The target was an NADH-dependent FMN reductase from Bacillales.

Target sequence: MTKAVIINGSNSKNSRVTAIHEKVENHFIAQGVEVHSNYIHELPATDLLTANFSSKQIQSENEHVKEADFIVILTPIYKASYTGILKTYLDLLPQKALLDKAILPIAVGGSISHLLALEYALKPVLAVLGATSITNSVYIVDKQIIRLEEGGFAIEEEAISRLEAQLNQLQQAFIVN

Starting minibinder sequence: SGEPMTPEDRELTREMMAAYQNAVRQVLAVGGPDVEEFLAEVKRIHVEAYRAEMEARWRARQQ

Predicted starting complex, target first:
Amino acid sequence: MTKAVIINGSNSKNSRVTAIHEKVENHFIAQGVEVHSNYIHELPATDLLTANFSSKQIQSENEHVKEADFIVILTPIYKASYTGILKTYLDLLPQKALLDKAILPIAVGGSISHLLALEYALKPVLAVLGATSITNSVYIVDKQIIRLEEGGFAIEEEAISRLEAQLNQLQQAFIVN
Amino acid sequence: SGEPMTPEDRELTREMMAAYQNAVRQVLAVGGPDVEEFLAEVKRIHVEAYRAEMEARWRARQQ
């Protein structure tokens, strides 16, 4: 069974990033892909901060990554880059953890010009982890994710279209390889 | 920085150009009144990052 992991570097579920996360989950479910969601901020903070390689909770997340065919790395943009908590988790992945995975980075932020700075900051880290198949990143602009009065978020159709196109490309790359 | 590019330098150049082109496509796809400003900023980020990387590689080879 094809498996996906969504690694979510947001510091809170009460954010625009959650809307994108749920859209990605629903895309994989609709395609018959088994989805595991890793919300890094829900992992034990002390284990992340002290780089505790013996953490059972982090080892469990790493096992999901090991079994996955698709990896989505989803992060808000802080200071023109991915979040610090995302890096604390990536530091705890074993060597070659991303070898033979199809990877899609997704960023959410205020200025689309920061996509390229994210690319230059994140790709070297993924390469050290063994990544060789990284699909073109998607950047969703904050203004395209609208907070609803009743709660939750709506995503503009243009952003949905770009996201769906890259998710489809991610799956097409896996089928051909 | 007059030395010939290595095969590794050429591969990095292609990868950084591809990332730049992907960013430009997304800036154009989102559009809006600030599109020219965003294109200029994306170009500045690319040029600065590329120059910094190539200079670092050149300096490492001089040691």
């Amino acid at each position: 069974m094809t498996k996906a992991v969504i690694i979510n570097g947001s510091n809170s579920k009460n954010s625009r990033v959650t809307a994108i996360h749920e859209k990605v989950e629903n895309h994989f479910i609709a395609q018959g892909v088994e989805v595991h969601s890793n919300y890094i901020h829900e992992l034990p903070a002390t284990d992340l901060l002290t780089a505790n390689f013996s953490s059972k909770q982090i080892q469990s997340e790493n096992e999901h990554v090991k079994e996955a065919d698709f990896i989505v790395i989803l992060t808000p943009i802080y200071k023109a880059s991915y979040t610090g908590i995302l890096k604390t988790y990536l530091d705890l992945l074993p060597q070659k953890a991303l070898l033979d995975k199809a990877i899609l980075p997704i960023a959410v932020g205020g200025s689309i010009s920061h996509l390229l700075a994210l690319e230059y900051a994140l790709k070297p880290v993924l390469a050290v982890l063994g990544a060789t198949s990284i699909t073109n990143s998607v950047y969703i602009v904050d203004k395209q994710i609208i907070r609803l009065e009743e709660g939750g978020f709506a995503i503009e159709e243009e952003a949905i279209s770009r996201l769906e196109a890259q998710l489809n490309q991610l799956q097409q790359a896996f089928i051909v390889n | 920085s007059g030395e010939p590019m290595t095969p590794e330098d050429r591969e990095l150049t292609r990868e950084m150009m591809a990332a730049y082109q992907n960013a430009v496509r997304q800036v154009l796809a989102v559009g809006g009144p600030d599109v020219e400003e965003f294109l200029a900023e994306v170009k500045r980020i690319h040029v600065e990052a590329y120059r910094a990387e190539m200079e670092a590689r050149w300096r490492a080879r001089q040691q």

All structures and binding effects described here were predicted by computer, not measured.

When introduced into the starting binder, p.Val30Tyr improved predicted binding to the target. Val30, in the binder's first helix, had rested against target Ile112 and Val141. Tyrosine kept these contacts, reached Lys143 and Gln144, and hydrogen-bonded to Lys143, while binder Gln26 gained packing against target Arg162. A larger ring with a polar tip probably suited this hydrophobic patch and its polar rim. This candidate became the baseline.

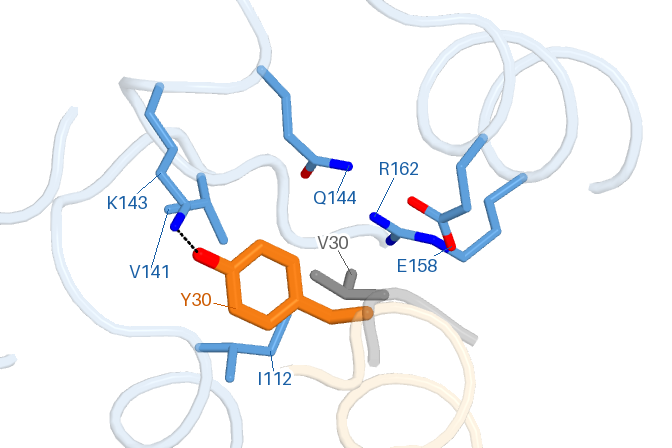
The p.Val30Tyr site with target Ile112, Val141, Lys143 and Gln144, showing the old side chain in gray, the new one in orange and target residues in blue. In every panel, a dashed line is a polar contact in that particular model; the discussion ignores those that don't recur across predictions.

Once p.Tyr30Leu and p.Ile45Phe were made together, the predicted interaction was severely undermined, and no reliable binding mode emerged. Leucine lacked the reach and hydroxyl of Tyr30, while phenylalanine may have crowded the place where Ile45, in the second helix, met target Leu116, Ala117 and Tyr120. Either could have been responsible, and neither was kept.

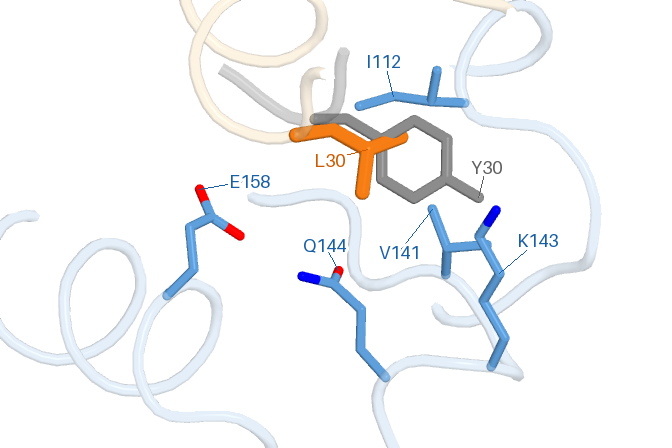
The p.Tyr30Leu site with target Ile112, Val141, Lys143 and Gln144.

Introducing p.His46Ile into the baseline sharply decreased its predicted affinity. His46, in the second helix, had hydrogen-bonded to target Tyr120. Isoleucine offered neither a ring nor a polar group, which may explain why the binder could no longer be placed with confidence. Histidine was retained.

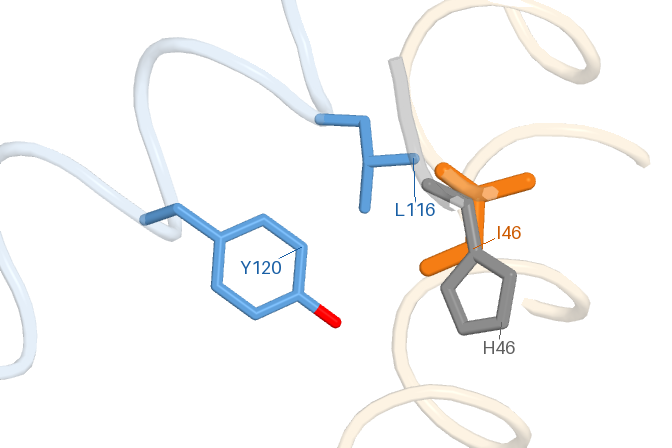
The p.His46Ile site with target Leu116 and Tyr120.

The p.His46Phe variant was predicted to be a far weaker binder than the baseline and also lacked a dependable pose. Phenylalanine supplied a ring but could not replace the hydrogen bond to target Tyr120, suggesting that aromatic character alone was insufficient. It was discarded.

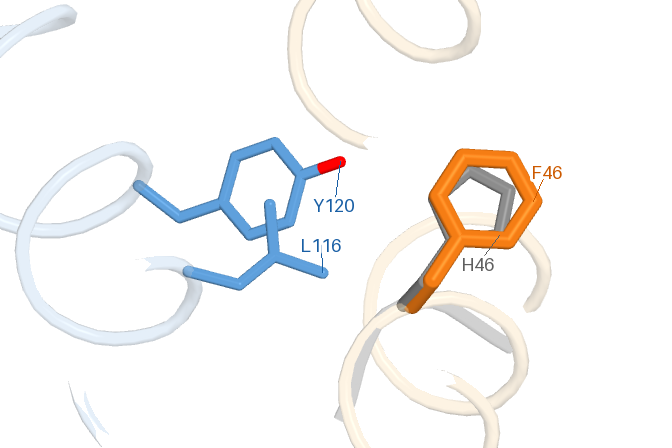
The p.His46Phe site with target Leu116 and Tyr120.

When introduced together, p.Asn22Asp and p.Val42Ile impaired predicted binding. Asn22, in the first helix, had touched target Asn136 and hydrogen-bonded to the backbone of Ser137. Aspartate, which lacks the amide donor, bonded to Asn136 instead. In the second helix, Ile42 met target Ser113 and Leu116 just as valine had. Binder Glu41 gained a hydrogen bond to Ser113, but Tyr30 lost its contact with target Lys143, and Gln26 its packing against Arg162. The cost could not be assigned to either substitution, and both were dropped.

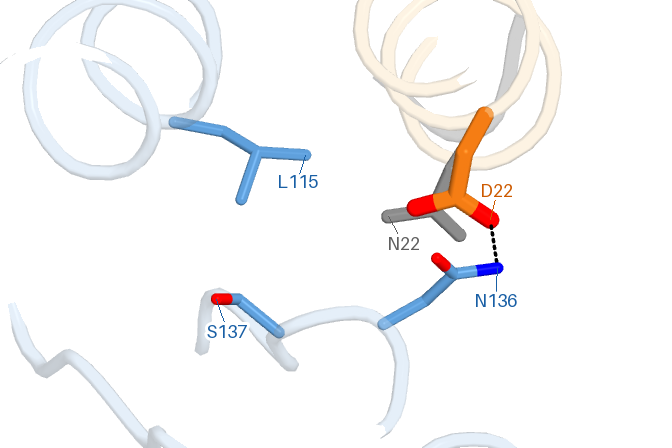
The p.Asn22Asp site with target Leu115, Asn136 and Ser137.

Once p.Gln26Tyr and p.Tyr30His were made, the modelled interaction was greatly weakened, leaving no credible pose. Gln26, in the first helix, had hydrogen-bonded to the backbone of target Ser137 and Tyr139 and to Arg162, an arrangement that a bulky tyrosine was unlikely to reproduce. Histidine at position 30 also offered less surface to target Ile112 and Val141. Their separate effects were unknown, and the baseline stood.

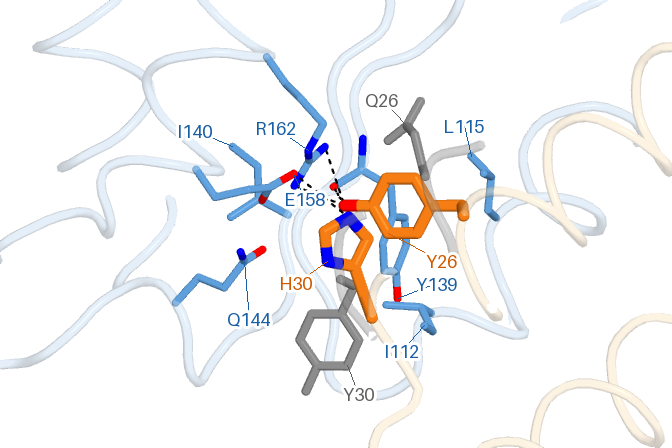
The p.Gln26Tyr and p.Tyr30His sites with target Ile112, Leu115, Tyr139, Gln144 and Arg162.

Introducing p.Phe38Glu into the binder increased its predicted affinity. Phe38, in the second helix, had lain against target Ile112 and Ser113. Glutamate still touched Ile112 and added hydrogen bonds to both the backbone and side chain of Ser113. Its carboxylate apparently suited the exposed donors at the start of this target helix better than a nonpolar ring did. Binder Tyr30 lost contact with target Lys143, so that interaction seemed dispensable. This candidate became the baseline.

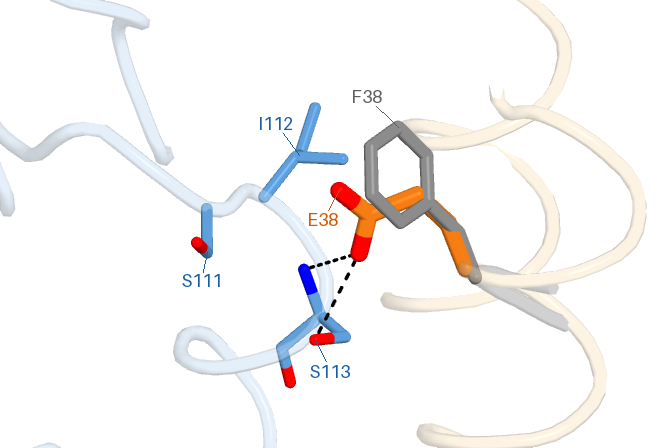
The p.Phe38Glu site with target Ser111, Ile112 and Ser113.

The p.Val27Ala variant was a weaker binder than the baseline in the predictions. Both residues touched target Ile112 from the first helix, so no lost partner explained the result. Alanine probably covered that hydrophobic side chain less fully, and valine was kept.

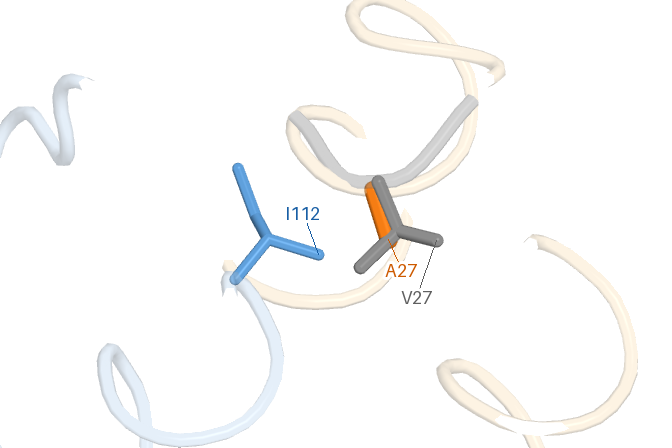
The p.Val27Ala site with target Ile112.

When introduced together, p.Leu12Ala and p.His46Tyr improved predicted binding. Position 12, in the first helix, had no persistent target contact before or after. Tyr46 gave up the histidine's hydrogen bond to target Tyr120 and only grazed Leu116 and Tyr120. The contacts therefore did not explain the gain, and neither substitution could be credited alone, although that hydrogen bond was evidently not essential. Both entered the baseline.

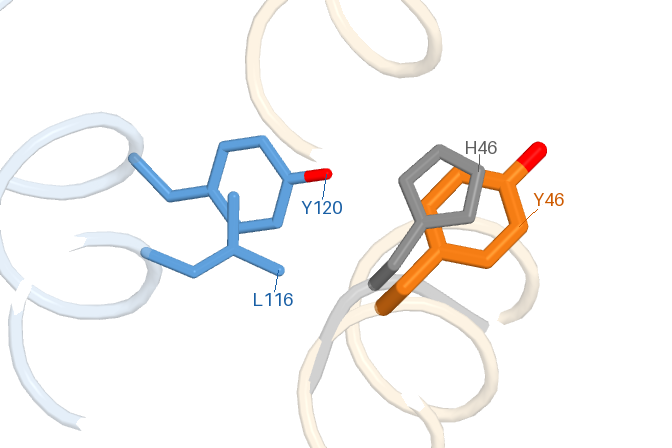
The p.His46Tyr site with target Leu116 and Tyr120.

Once p.Gln26Met and p.Val42Gln were made, the predicted interaction deteriorated so far that no trustworthy complex was obtained. Methionine could not reproduce the hydrogen bonds from Gln26 to target Ser137, Tyr139 and Arg162. Glutamine put a longer, polar side chain where Val42 had fitted against target Ser113. Either change might have caused the loss, and both were rejected.

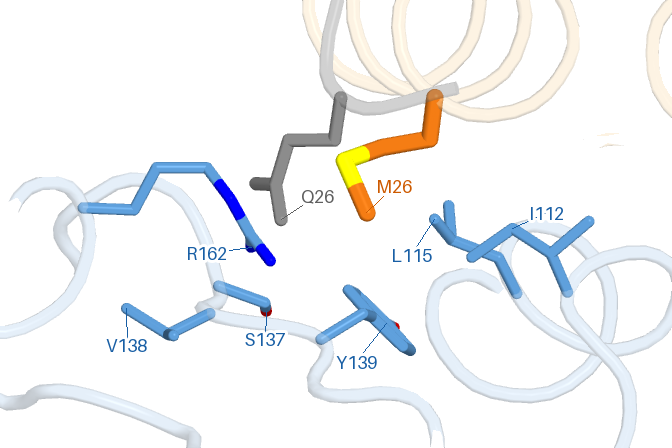
The p.Gln26Met site with target Leu115, Ser137, Val138, Tyr139 and Arg162.

Introducing p.Glu41Thr into the binder decreased its expected affinity. Threonine touched target Ser113 just as glutamate had, so the contacts left the difference unexplained. A β-branched residue may have been less favorable within the second helix. Glu41 stayed.

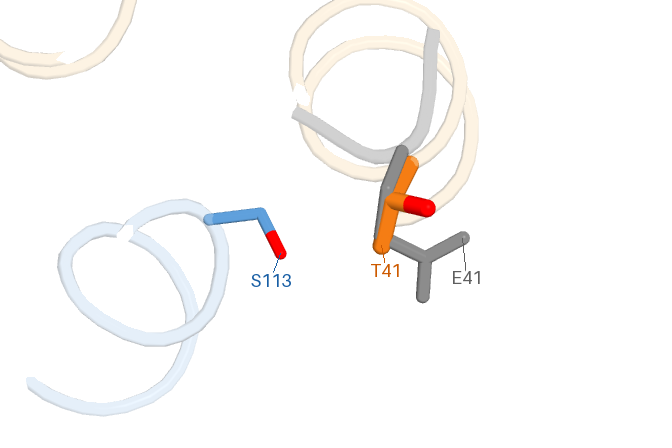
The p.Glu41Thr site with target Ser113.

The p.Val42Pro variant was predicted to bind far more weakly than the baseline, with no convincing pose. Val42 had contacted target Ser113 from within the second helix. Proline lacks a backbone amide hydrogen and probably distorted the helix that also carried Glu38 and Ile45. It was not adopted.

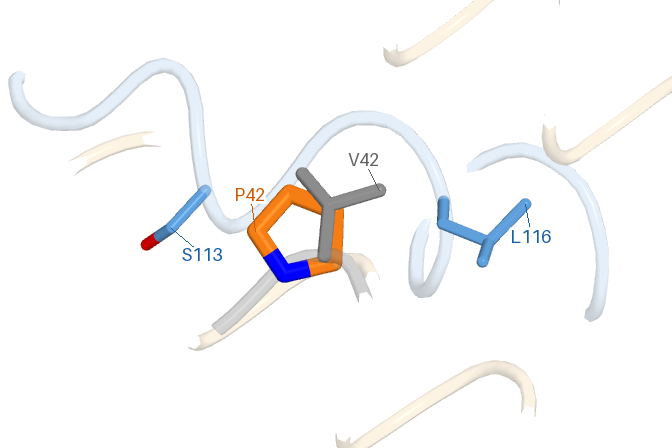
The p.Val42Pro site with target Ser113 and Leu116.

When introduced into the baseline, p.Asn22Ser had essentially no effect on predicted binding. Serine replaced the asparagine's packing against target Asn136 and its backbone bond to Ser137 with a hydrogen bond to Asn136. Binder Ala19 also lost contact with target Glu119. The new bond may have offset these losses, but with no clear gain, Asn22 was retained.

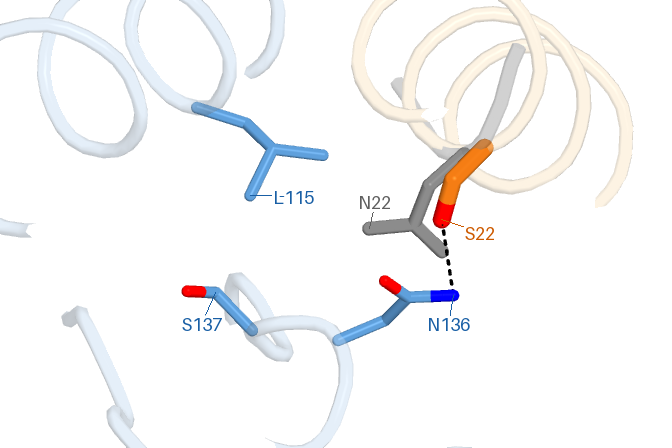
The p.Asn22Ser site with target Leu115, Asn136 and Ser137.

Once p.Tyr30Lys was made, the computed interaction was badly undermined, and the binder's placement became uncertain. Tyr30 had covered target Ile112, Val141 and Gln144. A flexible lysine was probably a poor cover for this largely hydrophobic patch, and it brought positive charge near target Lys143 and Arg162. Tyrosine stayed.

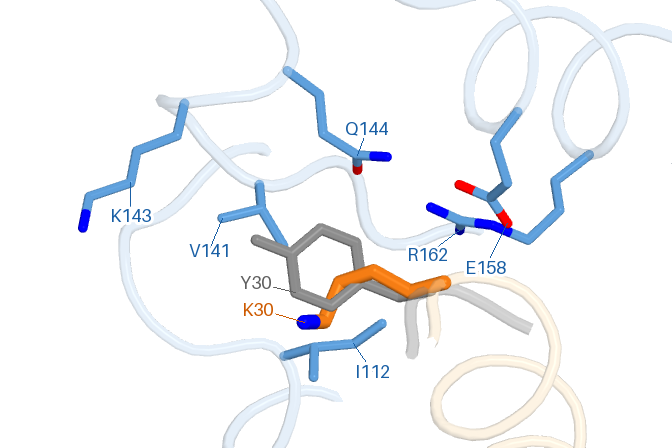
The p.Tyr30Lys site with target Ile112, Val141, Lys143, Gln144 and Arg162.

Introducing p.Ala29Leu and p.Glu38Asp together greatly decreased predicted affinity. Ala29, in the first helix, had brushed target Glu158 and Arg162, whereas leucine made no lasting contact. Asp38 still touched target Ile112 but lost the hydrogen bonds to Ser113, perhaps because it was too short. Binder Tyr30 exchanged target Ile112 for Arg162, Gln26 lost its hydrogen bond to Arg162, and Ala19 lost contact with target Glu119. This wider rearrangement could not be traced to one substitution, and neither was kept.

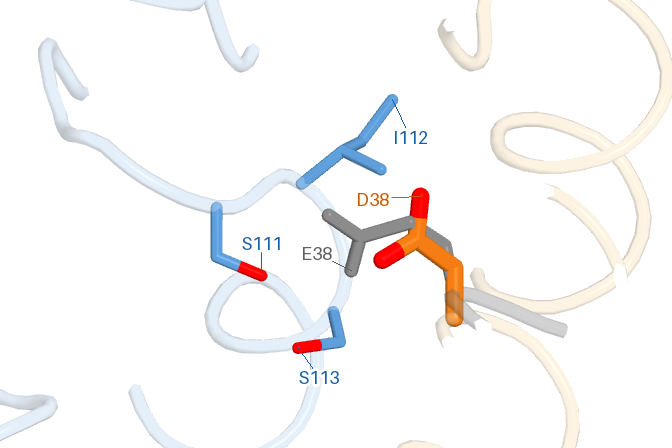
The p.Glu38Asp site with target Ser111, Ile112 and Ser113.

The p.Tyr46Ser variant was predicted to be a much weaker binder than the baseline and was set aside. Like tyrosine, serine made only marginal contact with target Leu116 and Tyr120, but binder Tyr20 lost its packing against Leu116. The ring at position 46 may therefore have supported neighboring side chains. Taken with the histidine, isoleucine and phenylalanine results, this suggested a need for both a ring and a polar group.

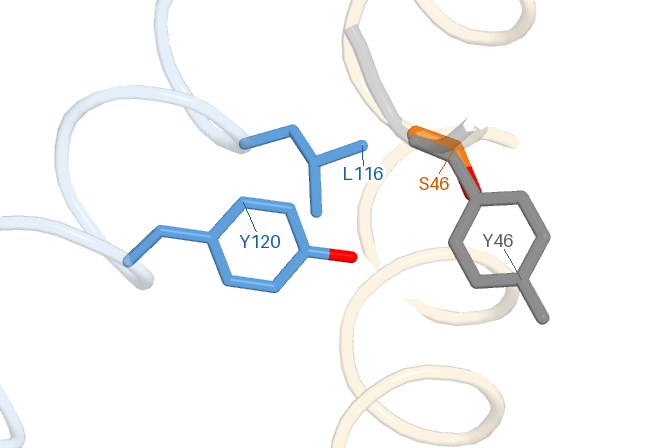
The p.Tyr46Ser site with target Leu116 and Tyr120.

The best design overall carried p.Leu12Ala, p.Val30Tyr, p.Phe38Glu and p.His46Tyr. It had a confidently modelled interface and was predicted to bind far better than the starting binder.

Final sequence: SGEPMTPEDREATREMMAAYQNAVRQVLAYGGPDVEEELAEVKRIYVEAYRAEMEARWRARQQ

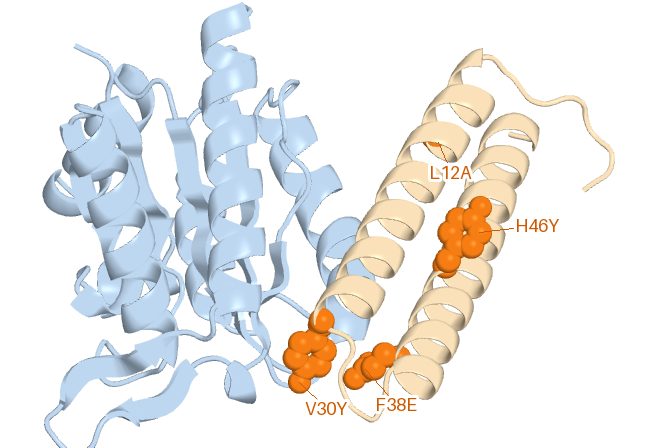
The final complex, with the target in pale blue, the binder in pale orange and side chains that differ from the start as orange spheres.

The predictions favored a binder that covered target Ile112 and Val141 with substantial side chains, using Val27 and Tyr30, and met target Ser113 with a long hydrogen-bond acceptor, Glu38, alongside Glu41 and Val42. Binder Met16, Tyr20, Ala23, Ile45 and Ala49 covered the target surface around Leu116 and Tyr120, although none was varied alone. The amide of Gln26 bonded to the backbone of target Ser137 and Tyr139 and to Arg162, and appeared worth preserving, though it was only replaced in paired substitutions. Position 22 accepted asparagine or serine, while position 46 did best with a polar ring, tyrosine or histidine, despite the tyrosine's slight direct contact.

The predictions disfavored alanine at binder position 27, lysine at 30, threonine at 41, proline at 42, and isoleucine, phenylalanine or serine at 46. Shortening Glu38 to aspartate also looked risky, though that evidence came from a paired change.